Side-chain replacements in a minibinder against an Activator of Hsp90 ATPase homologue

Target sequence: MTRSTTPIVLRQIVVPASVQRAFAVFTQRFGDIKPRDHNLMTAPITDTVLEPRVGGRIYDRAADGGECTWGHVLAFEPPHRLLFSWDIGPNWQVEPDPANRSEVEVRFVAEADDRTRVELEHRNLDRHGPGWEGIRDAVDGDNGWPLYLHRFVTALG

Starting minibinder, 79 residues: ELEEEDFKDGDMRYLFRRFQRVLRRMRRFPRRVRRPLRRKVRRVIRLLRKLARGPDNPFLVMREIAELLNEIEEELDEN

Here is the predicted structure of the unmutated complex.
Amino acid sequence: MTRSTTPIVLRQIVVPASVQRAFAVFTQRFGDIKPRDHNLMTAPITDTVLEPRVGGRIYDRAADGGECTWGHVLAFEPPHRLLFSWDIGPNWQVEPDPANRSEVEVRFVAEADDRTRVELEHRNLDRHGPGWEGIRDAVDGDNGWPLYLHRFVTALG
Amino acid sequence: ELEEEDFKDGDMRYLFRRFQRVLRRMRRFPRRVRRPLRRKVRRVIRLLRKLARGPDNPFLVMREIAELLNEIEEELDEN
């Protein structure tokens, strides 16, 4: 109920992997994590790339050679922390102004050598302006971060 | 006849609720304001039906719905 006014979505899972492996799979295999029908291009997505450095792009490639950049890396601190912008606004268009973008932080916390707690925080959703609640409802829903995290677990094997 | 339950994703349900709010707002305006908007309203309804059926490109459909709703609201704001 009160979550409808809060511009944050939080998720937490525990995975049977080292922090190094969890971080590596999350950042190097985002094409296995992001569903291919989450697509703003007319041609099918063939790959998703996260450039592993501050200022790096996070983008989809399409079968026709098109690209759609939907995020930018803001912090890249292996093996513990990734911060990136969420560039897609409430009209399903790329936000050209960084001030209108939300942020996703993913932290990887060792609980044991083969056990990692992964904490995801999508924050500042209200930066997207009017309609930002639709983005929150999308990423907080079953087809949002829960699905991405399930696919991440699958990629870990 | 569309209902919120026809849409399983949060963003789709948000758009449907937004459309319902726009329709309620429009009822407060005279016919001379509402009449030119009827084509856009019919287009939104058709797109929502397409969305409920599970189109190949749901994000592109949602983008078009949002743009039409923005245009309708802009017209209402100017009157």

The target was an Activator of Hsp90 ATPase homologue 1/2-like C-terminal domain-containing protein from Actinomycetota, possibly a single domain of it. The site comprised a loop around H38 and L40, a loop carrying N91, W92 and Q93, and an acidic, partly helical stretch from G131 to N143. Binder helix 3 lay against the first two loops, binder helix 1 faced the acidic stretch, and both met target W92. All structures and effects described here were predicted by a model, and none was checked by experiment. Each step was made from the baseline, the best design up to that point.

Step 1. P58L, L60Y and A66E, all in binder helix 3, greatly reduced predicted binding. Binder L60 had rested on target L40 and T42, A66 had met target N91 and W92, and P58 had grazed target D37. The variant could not be placed reliably, and the loss could not be assigned to any one replacement. The starting design remained the baseline.

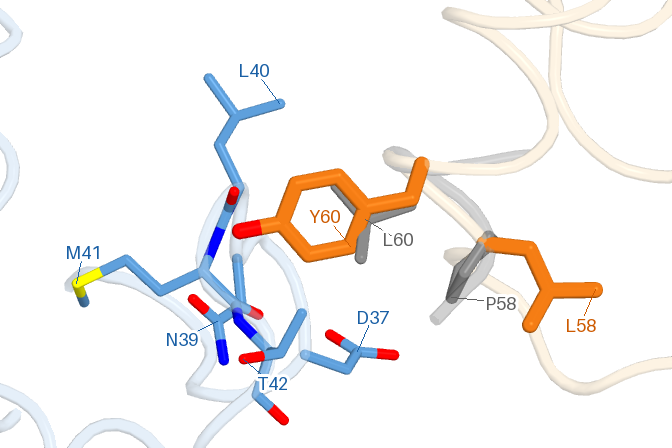
L60Y and P58L overlaid on the earlier pose near target D37, L40 and T42, with old side chains gray, new ones orange and target residues blue. These views use one predicted model apiece and draw its polar contacts as dashes; a bond that most other predictions lack is treated as absent in the text.

Step 2. Y14R in helix 1 was strongly disfavored by the calculation and was dropped. The tyrosine had lain against target G131, E133 and G134, whereas the arginine variant had no dependable binding mode. Glycines leave the backbone exposed, so a flat ring probably suited this patch better than a flexible cation, despite the acidic residues nearby.

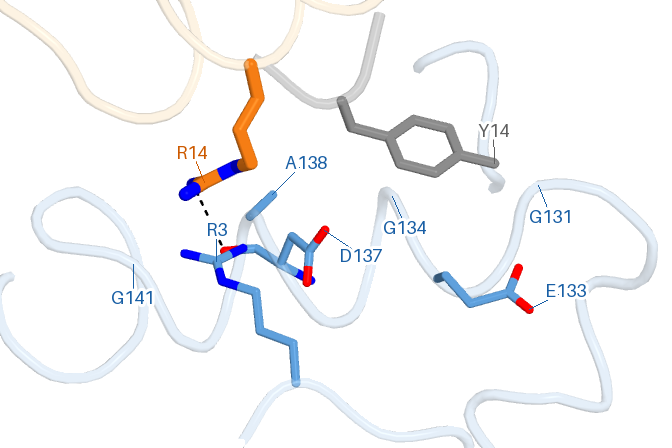
Y14R beside target G131, E133, G134 and D137.

Step 3. L15H in helix 1 gave a much lower predicted affinity and was not kept. The leucine had touched target W92, and with histidine the position of the binder became uncertain. A polar ring may have disturbed the local nonpolar packing, including that within the binder itself.

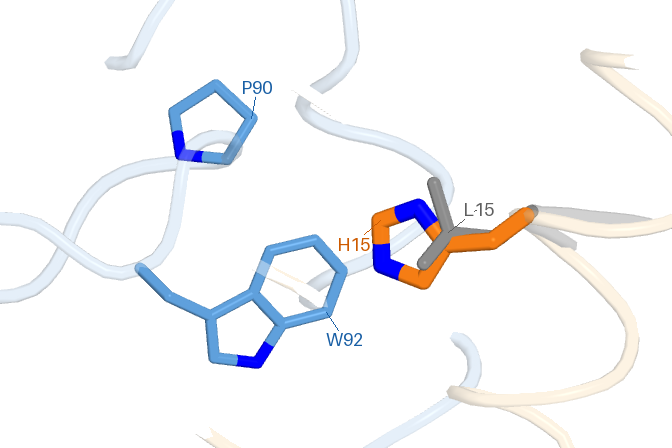
L15H superimposed on the earlier pose, with target P90 and W92.

Step 4. F59W in helix 3 greatly improved predicted binding. The phenylalanine had contacted target H38, L40 and W92; tryptophan kept these partners and also reached N39 and I88. Nearby, binder N57 gained contact with target N39 and a hydrogen bond to the backbone of target M41. The larger indole apparently filled the space between the two target loops more completely. This variant became the baseline.

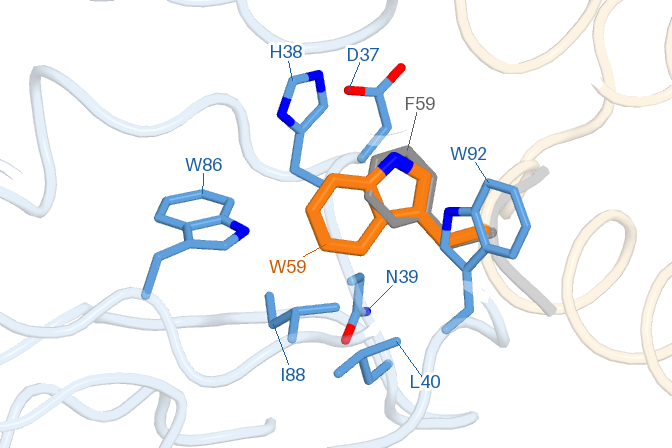
F59W among target H38, N39, L40, I88 and W92.

Step 5. A66V in helix 3 left predicted binding essentially unchanged. Alanine had touched target N91 and W92, while valine touched only N91. Binder Y14 lost target G131, binder L15 lost target W92, and binder E67 lost a hydrogen bond to target Q93. Those contacts were presumably minor or compensated for. The baseline was retained.

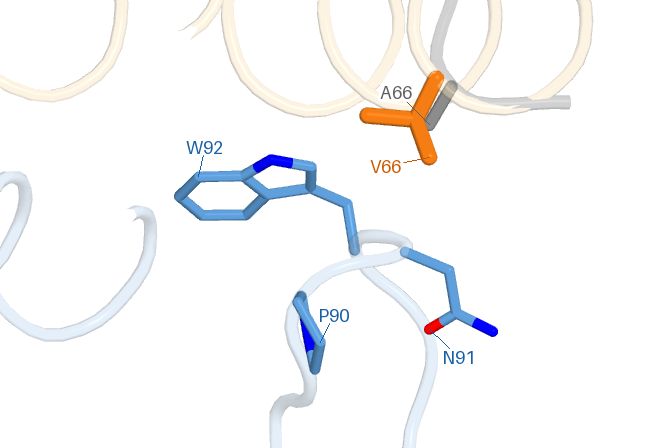
A66V next to target P90, N91 and W92.

Step 6. The predicted effect of W59H, R63L and N70T together was strongly negative, and they were discarded. The set removed the indole between the target loops, the arginine that hydrogen-bonded to the backbone of target W92, and the asparagine that bonded to target N91. No reliable complex emerged. A smaller, more polar ring at binder position 59 was a plausible cause, but it was not isolated.

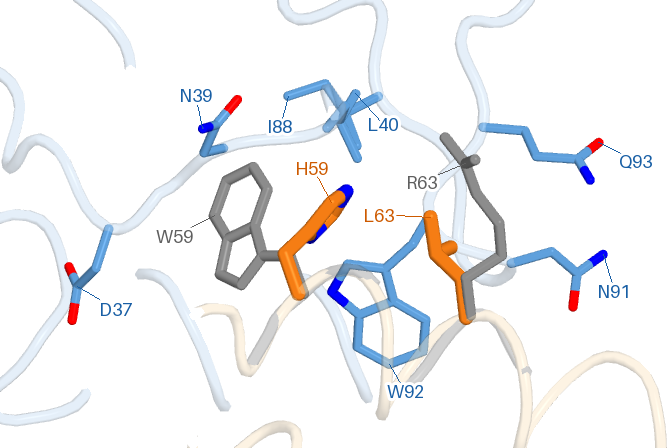
W59H and R63L overlaid on the earlier pose near target L40, I88, W92 and Q93.

Step 7. With G10Y in helix 1, predicted affinity was much lower. Glycine had only skimmed target D137 and A138. Tyrosine lay against target D137 and G141, but binder R17 lost its salt bridge to D137, and binder Y14 lost target G131 and E133. The rigid ring seemed to gain its contacts by displacing the rest of helix 1. Glycine was kept.

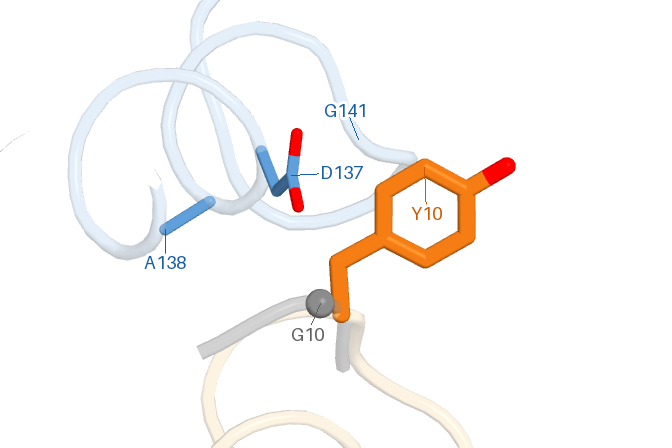
G10Y with target D137, A138 and G141.

Step 8. N57L, in the loop before helix 3, sharply reduced predicted binding and was set aside. Asparagine had touched target N39 and hydrogen-bonded to the backbone of target M41; the leucine variant had no well-defined placement. A leucine side chain cannot make that bond, which suggested that this particular baseline relied on it to hold the target loop.

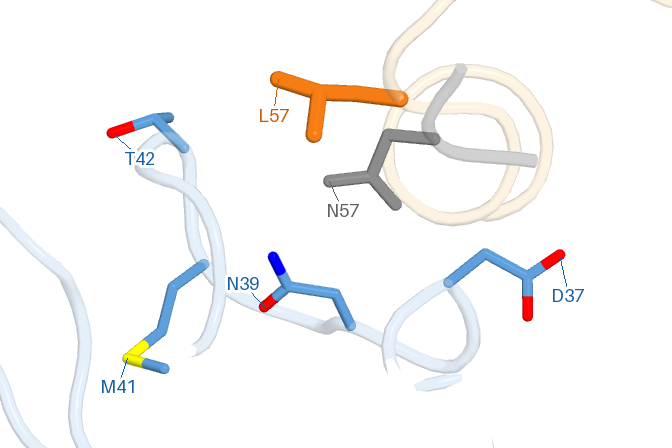
N57L near target D37, N39, M41 and T42.

Step 9. P58Y at the start of helix 3 was disfavored by the calculation. Proline had rested on target D37. The tyrosine residue formed a backbone-to-backbone hydrogen bond with D37 and contacted target H38, while binder W59 gained target K34 but lost N39. Binder L60 also lost target L40, and binder Y14 lost target G131. The new contacts apparently did not repay the shift in packing, and proline stayed.

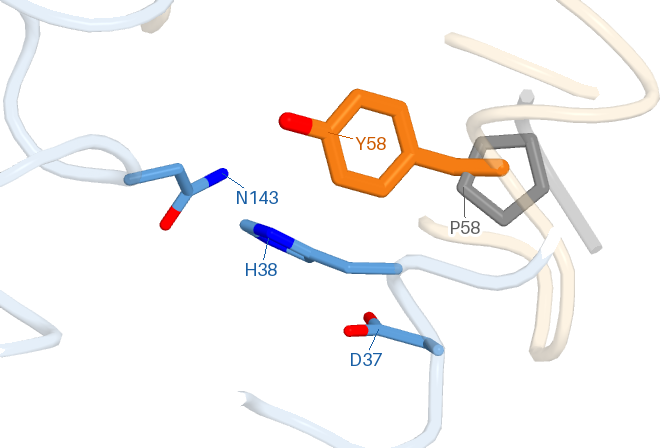
P58Y beside target D37, H38 and N143.

Step 10. Predicted binding was about the same after E67Q in helix 3. Glutamate had hydrogen-bonded to target Q93, whereas glutamine found no lasting partner, and binder A66 lost its contact with target N91. The bond to Q93 therefore seemed to contribute little. The baseline did not change.

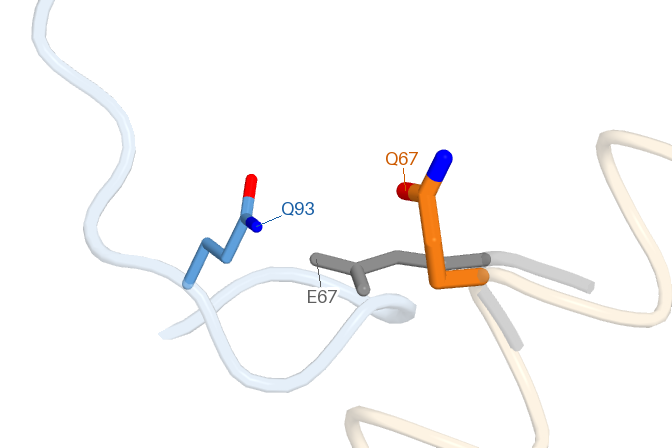
E67Q with target Q93.

Step 11. L15A, W59Y and L60F together lowered predicted affinity by a large margin and were rejected. Binder L15 had met target W92, W59 had spanned the two target loops, and L60 had covered target L40 and T42. The variant could not be docked with confidence. Keeping an aromatic ring at binder position 59 was not enough in this combination, although the individual effects were unresolved.

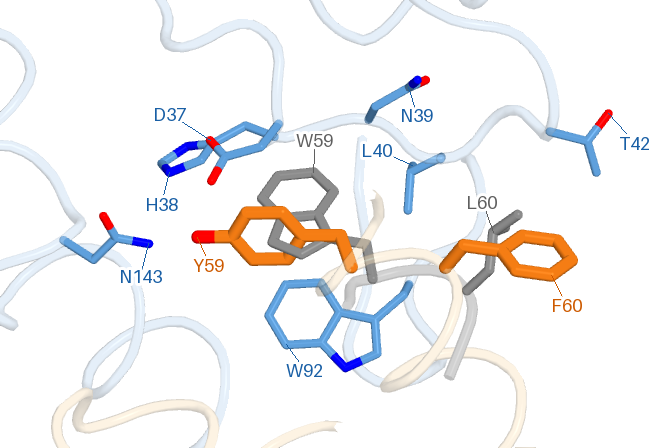
W59Y and L60F near target H38, L40, T42 and W92.

Step 12. D11A and R18E in helix 1, with A66V in helix 3, improved predicted binding. Binder D11 had touched target W92 and A138, and alanine kept only A138. Binder position 18 had no persistent target contact before or after, and V66 kept only target N91. Binder R63 gained a hydrogen bond to the backbone of target L40, while the contacts lost in step 5 were lost again. Since A66V alone had been neutral, the gain probably involved one or both helix 1 replacements, perhaps through removal of a carboxylate from a nonpolar spot. All three entered the baseline.

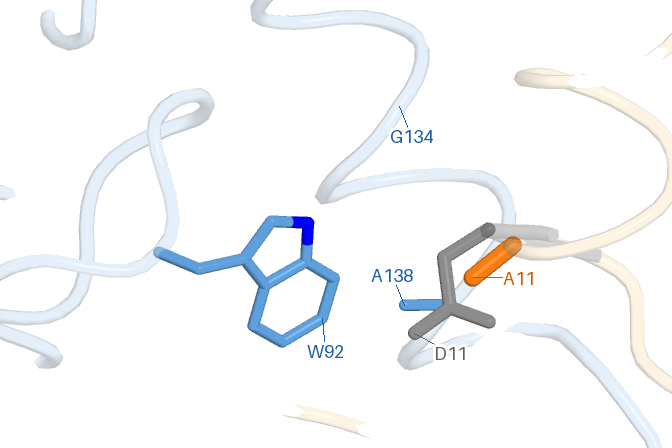
D11A among target W92, G134 and A138.

Step 13. The calculation strongly disfavored G10S, N57S and R63K in combination, and none was carried forward. Binder G10 had made only marginal contact, but N57 had hydrogen-bonded to the target backbone at N39 and M41, and R63 at L40 and W92. No trustworthy arrangement was found for the variant. Serine is shorter than asparagine and lysine lacks the branched donor group of arginine, so both attachments may have weakened at once.

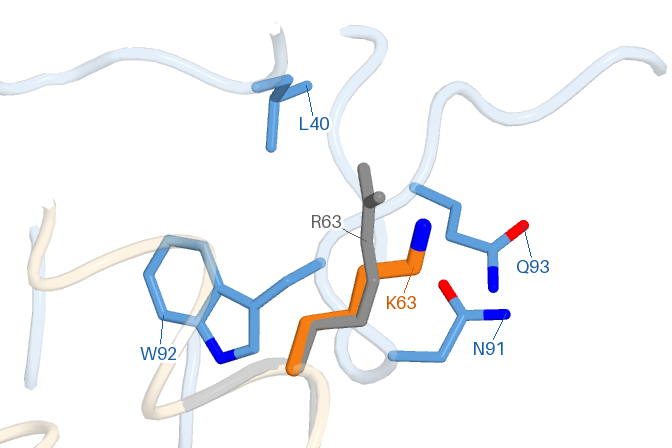
R63K superimposed on the earlier pose, with target L40, N91, W92 and Q93.

Step 14. P55N, in the loop before helix 3, had a neutral predicted effect and was not adopted. Proline had made no stable contact with the target, and asparagine only brushed target D37. The position appeared too peripheral for this exchange to matter.

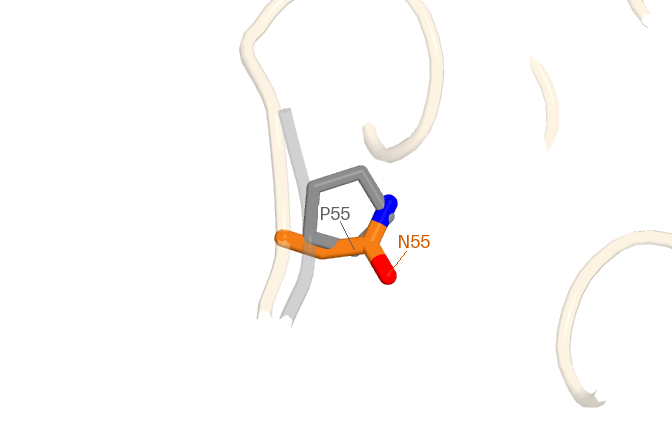
P55N, with no target residue close enough to be drawn.

Step 15. P58N greatly reduced predicted binding. The proline contact with target D37 gave way to glancing contacts with D37 and N143. Binder N57 lost its hydrogen bonds to the target backbone at N39 and M41, and binder R63 lost its bond to target L40. Together with step 9, this suggested that the rigid proline set the start of helix 3 and positioned its neighbors. The baseline stood.

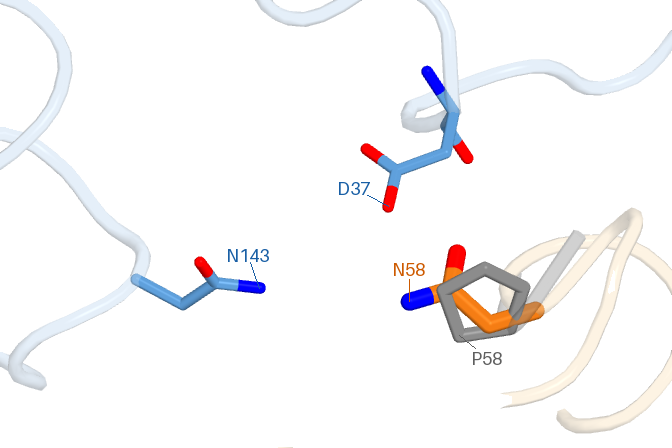
P58N near target D37 and N143.

Step 16. Predicted affinity was lower with D56E in the loop and M62F and R63S in helix 3, so the set was dropped. Binder position 56 still only grazed target D37, and F62 met target W92 as methionine had. S63 hydrogen-bonded to the backbone of target N91 but lacked the arginine's bonds to target L40 and W92 and its packing against W92 and Q93. That loss was the likeliest explanation, though it was not tested alone.

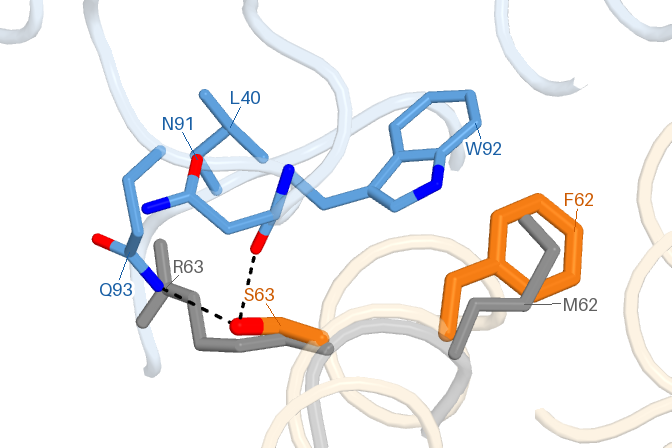
R63S and M62F beside target L40, N91, W92 and Q93.

Step 17. N57L, repeated on the newer baseline, left predicted binding roughly unchanged. Leucine kept the contact with target N39 without the hydrogen bonds to N39 and M41, and binder R63 no longer lay against target W92. The contrast with step 8 showed a dependence on context: the bond from binder R63 to target L40, gained in step 12, may have provided another hold on the same loop. Asparagine was retained.

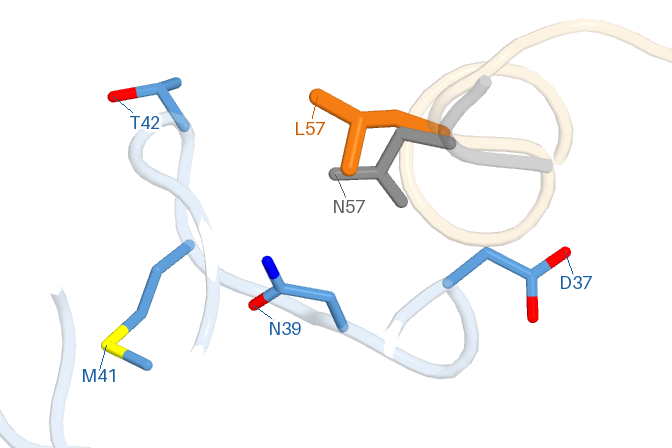
N57L with target D37, N39, M41 and T42.

Step 18. G10R was neither favored nor disfavored by the calculation. Where glycine had scarcely reached the target, arginine lay along target D137, D140 and G141 and formed salt bridges with both aspartates. It also came close to target R136, and that repulsion, with the cost of ordering a long side chain, may have cancelled the gain. The baseline was left as it was.

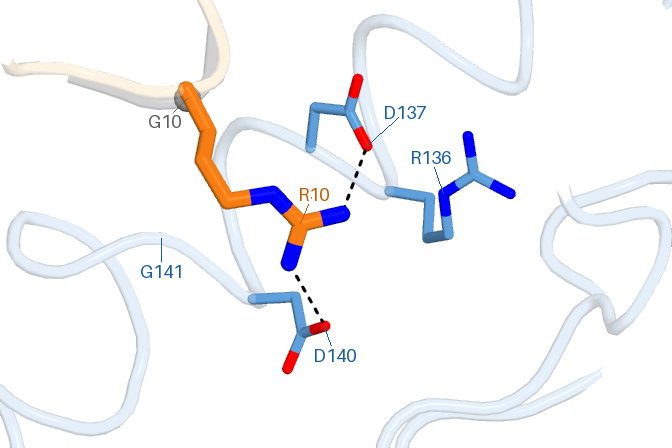
G10R among target R136, D137, D140 and G141.

Step 19. G10L, R17E and V66I had a negative predicted effect and were not kept. Binder L10 gained contact with target D137, D140 and G141, but E17 lost the salt bridge to D137, and I66 only skimmed target P90, N91 and W92. Binder D9 traded packing against target N143 for a hydrogen bond to the D142 backbone, and binder R63 lost target Q93. Charge reversal beside an acidic surface was a plausible cause, but it could not be separated from the other replacements.

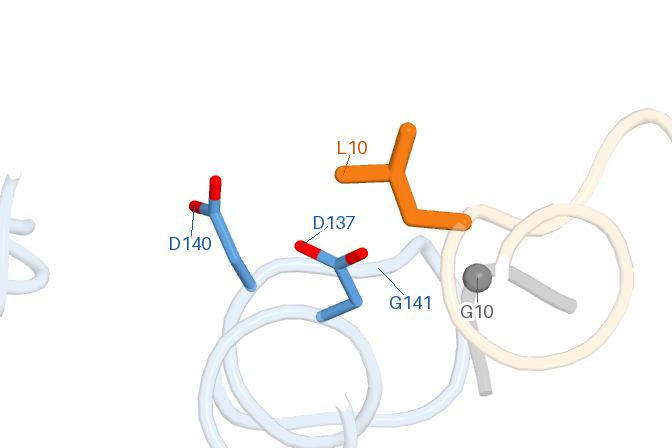
G10L next to target D137, D140 and G141.

The best design overall came from step 12 and carried D11A, R18E, F59W and A66V. Its interface was modelled with confidence, and its predicted affinity was much higher than that of the start.

Final sequence: ELEEEDFKDGAMRYLFREFQRVLRRMRRFPRRVRRPLRRKVRRVIRLLRKLARGPDNPWLVMREIVELLNEIEEELDEN

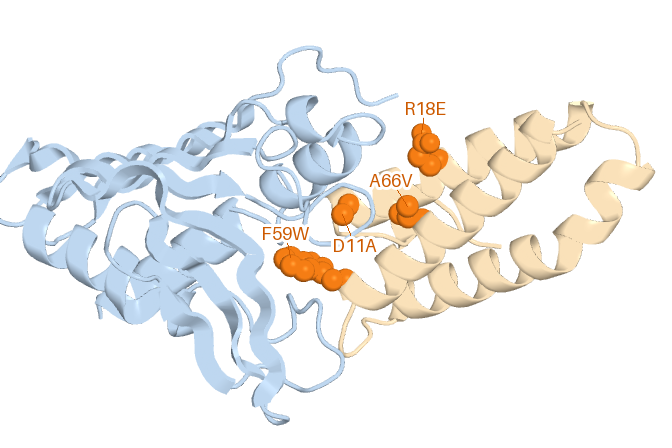
The whole final complex, with the target pale blue, the binder pale orange and side chains that differ from the start as orange spheres.

Above all, the predictions favored tryptophan at binder position 59, which in the final complex contacted target K34, H38, N39, L40, W86, I88 and W92. Around it, the preferred design had proline at 58 to begin helix 3, and nonpolar L60 and M62 against target L40 and W92, respectively. Binder N57 and R63 supplied hydrogen bonds to the target backbone. The need for asparagine depended on the background, and every set that removed the arginine was disfavored, although it was never replaced alone.

On helix 1, the calculation favored tyrosine over arginine at 14 and leucine over histidine at 15. The best design also had a small alanine at 11 against target A138 and a positive R17 paired with target D137. Glycine sufficed at binder position 10, alanine or valine served at 66, and the exchanges at 55 and 67 made little difference. The predictions argued against tyrosine at 10, replacing P58, and weakening several backbone attachments together. Added contacts, even salt bridges, did not by themselves raise predicted affinity, particularly when they came at the expense of existing ones.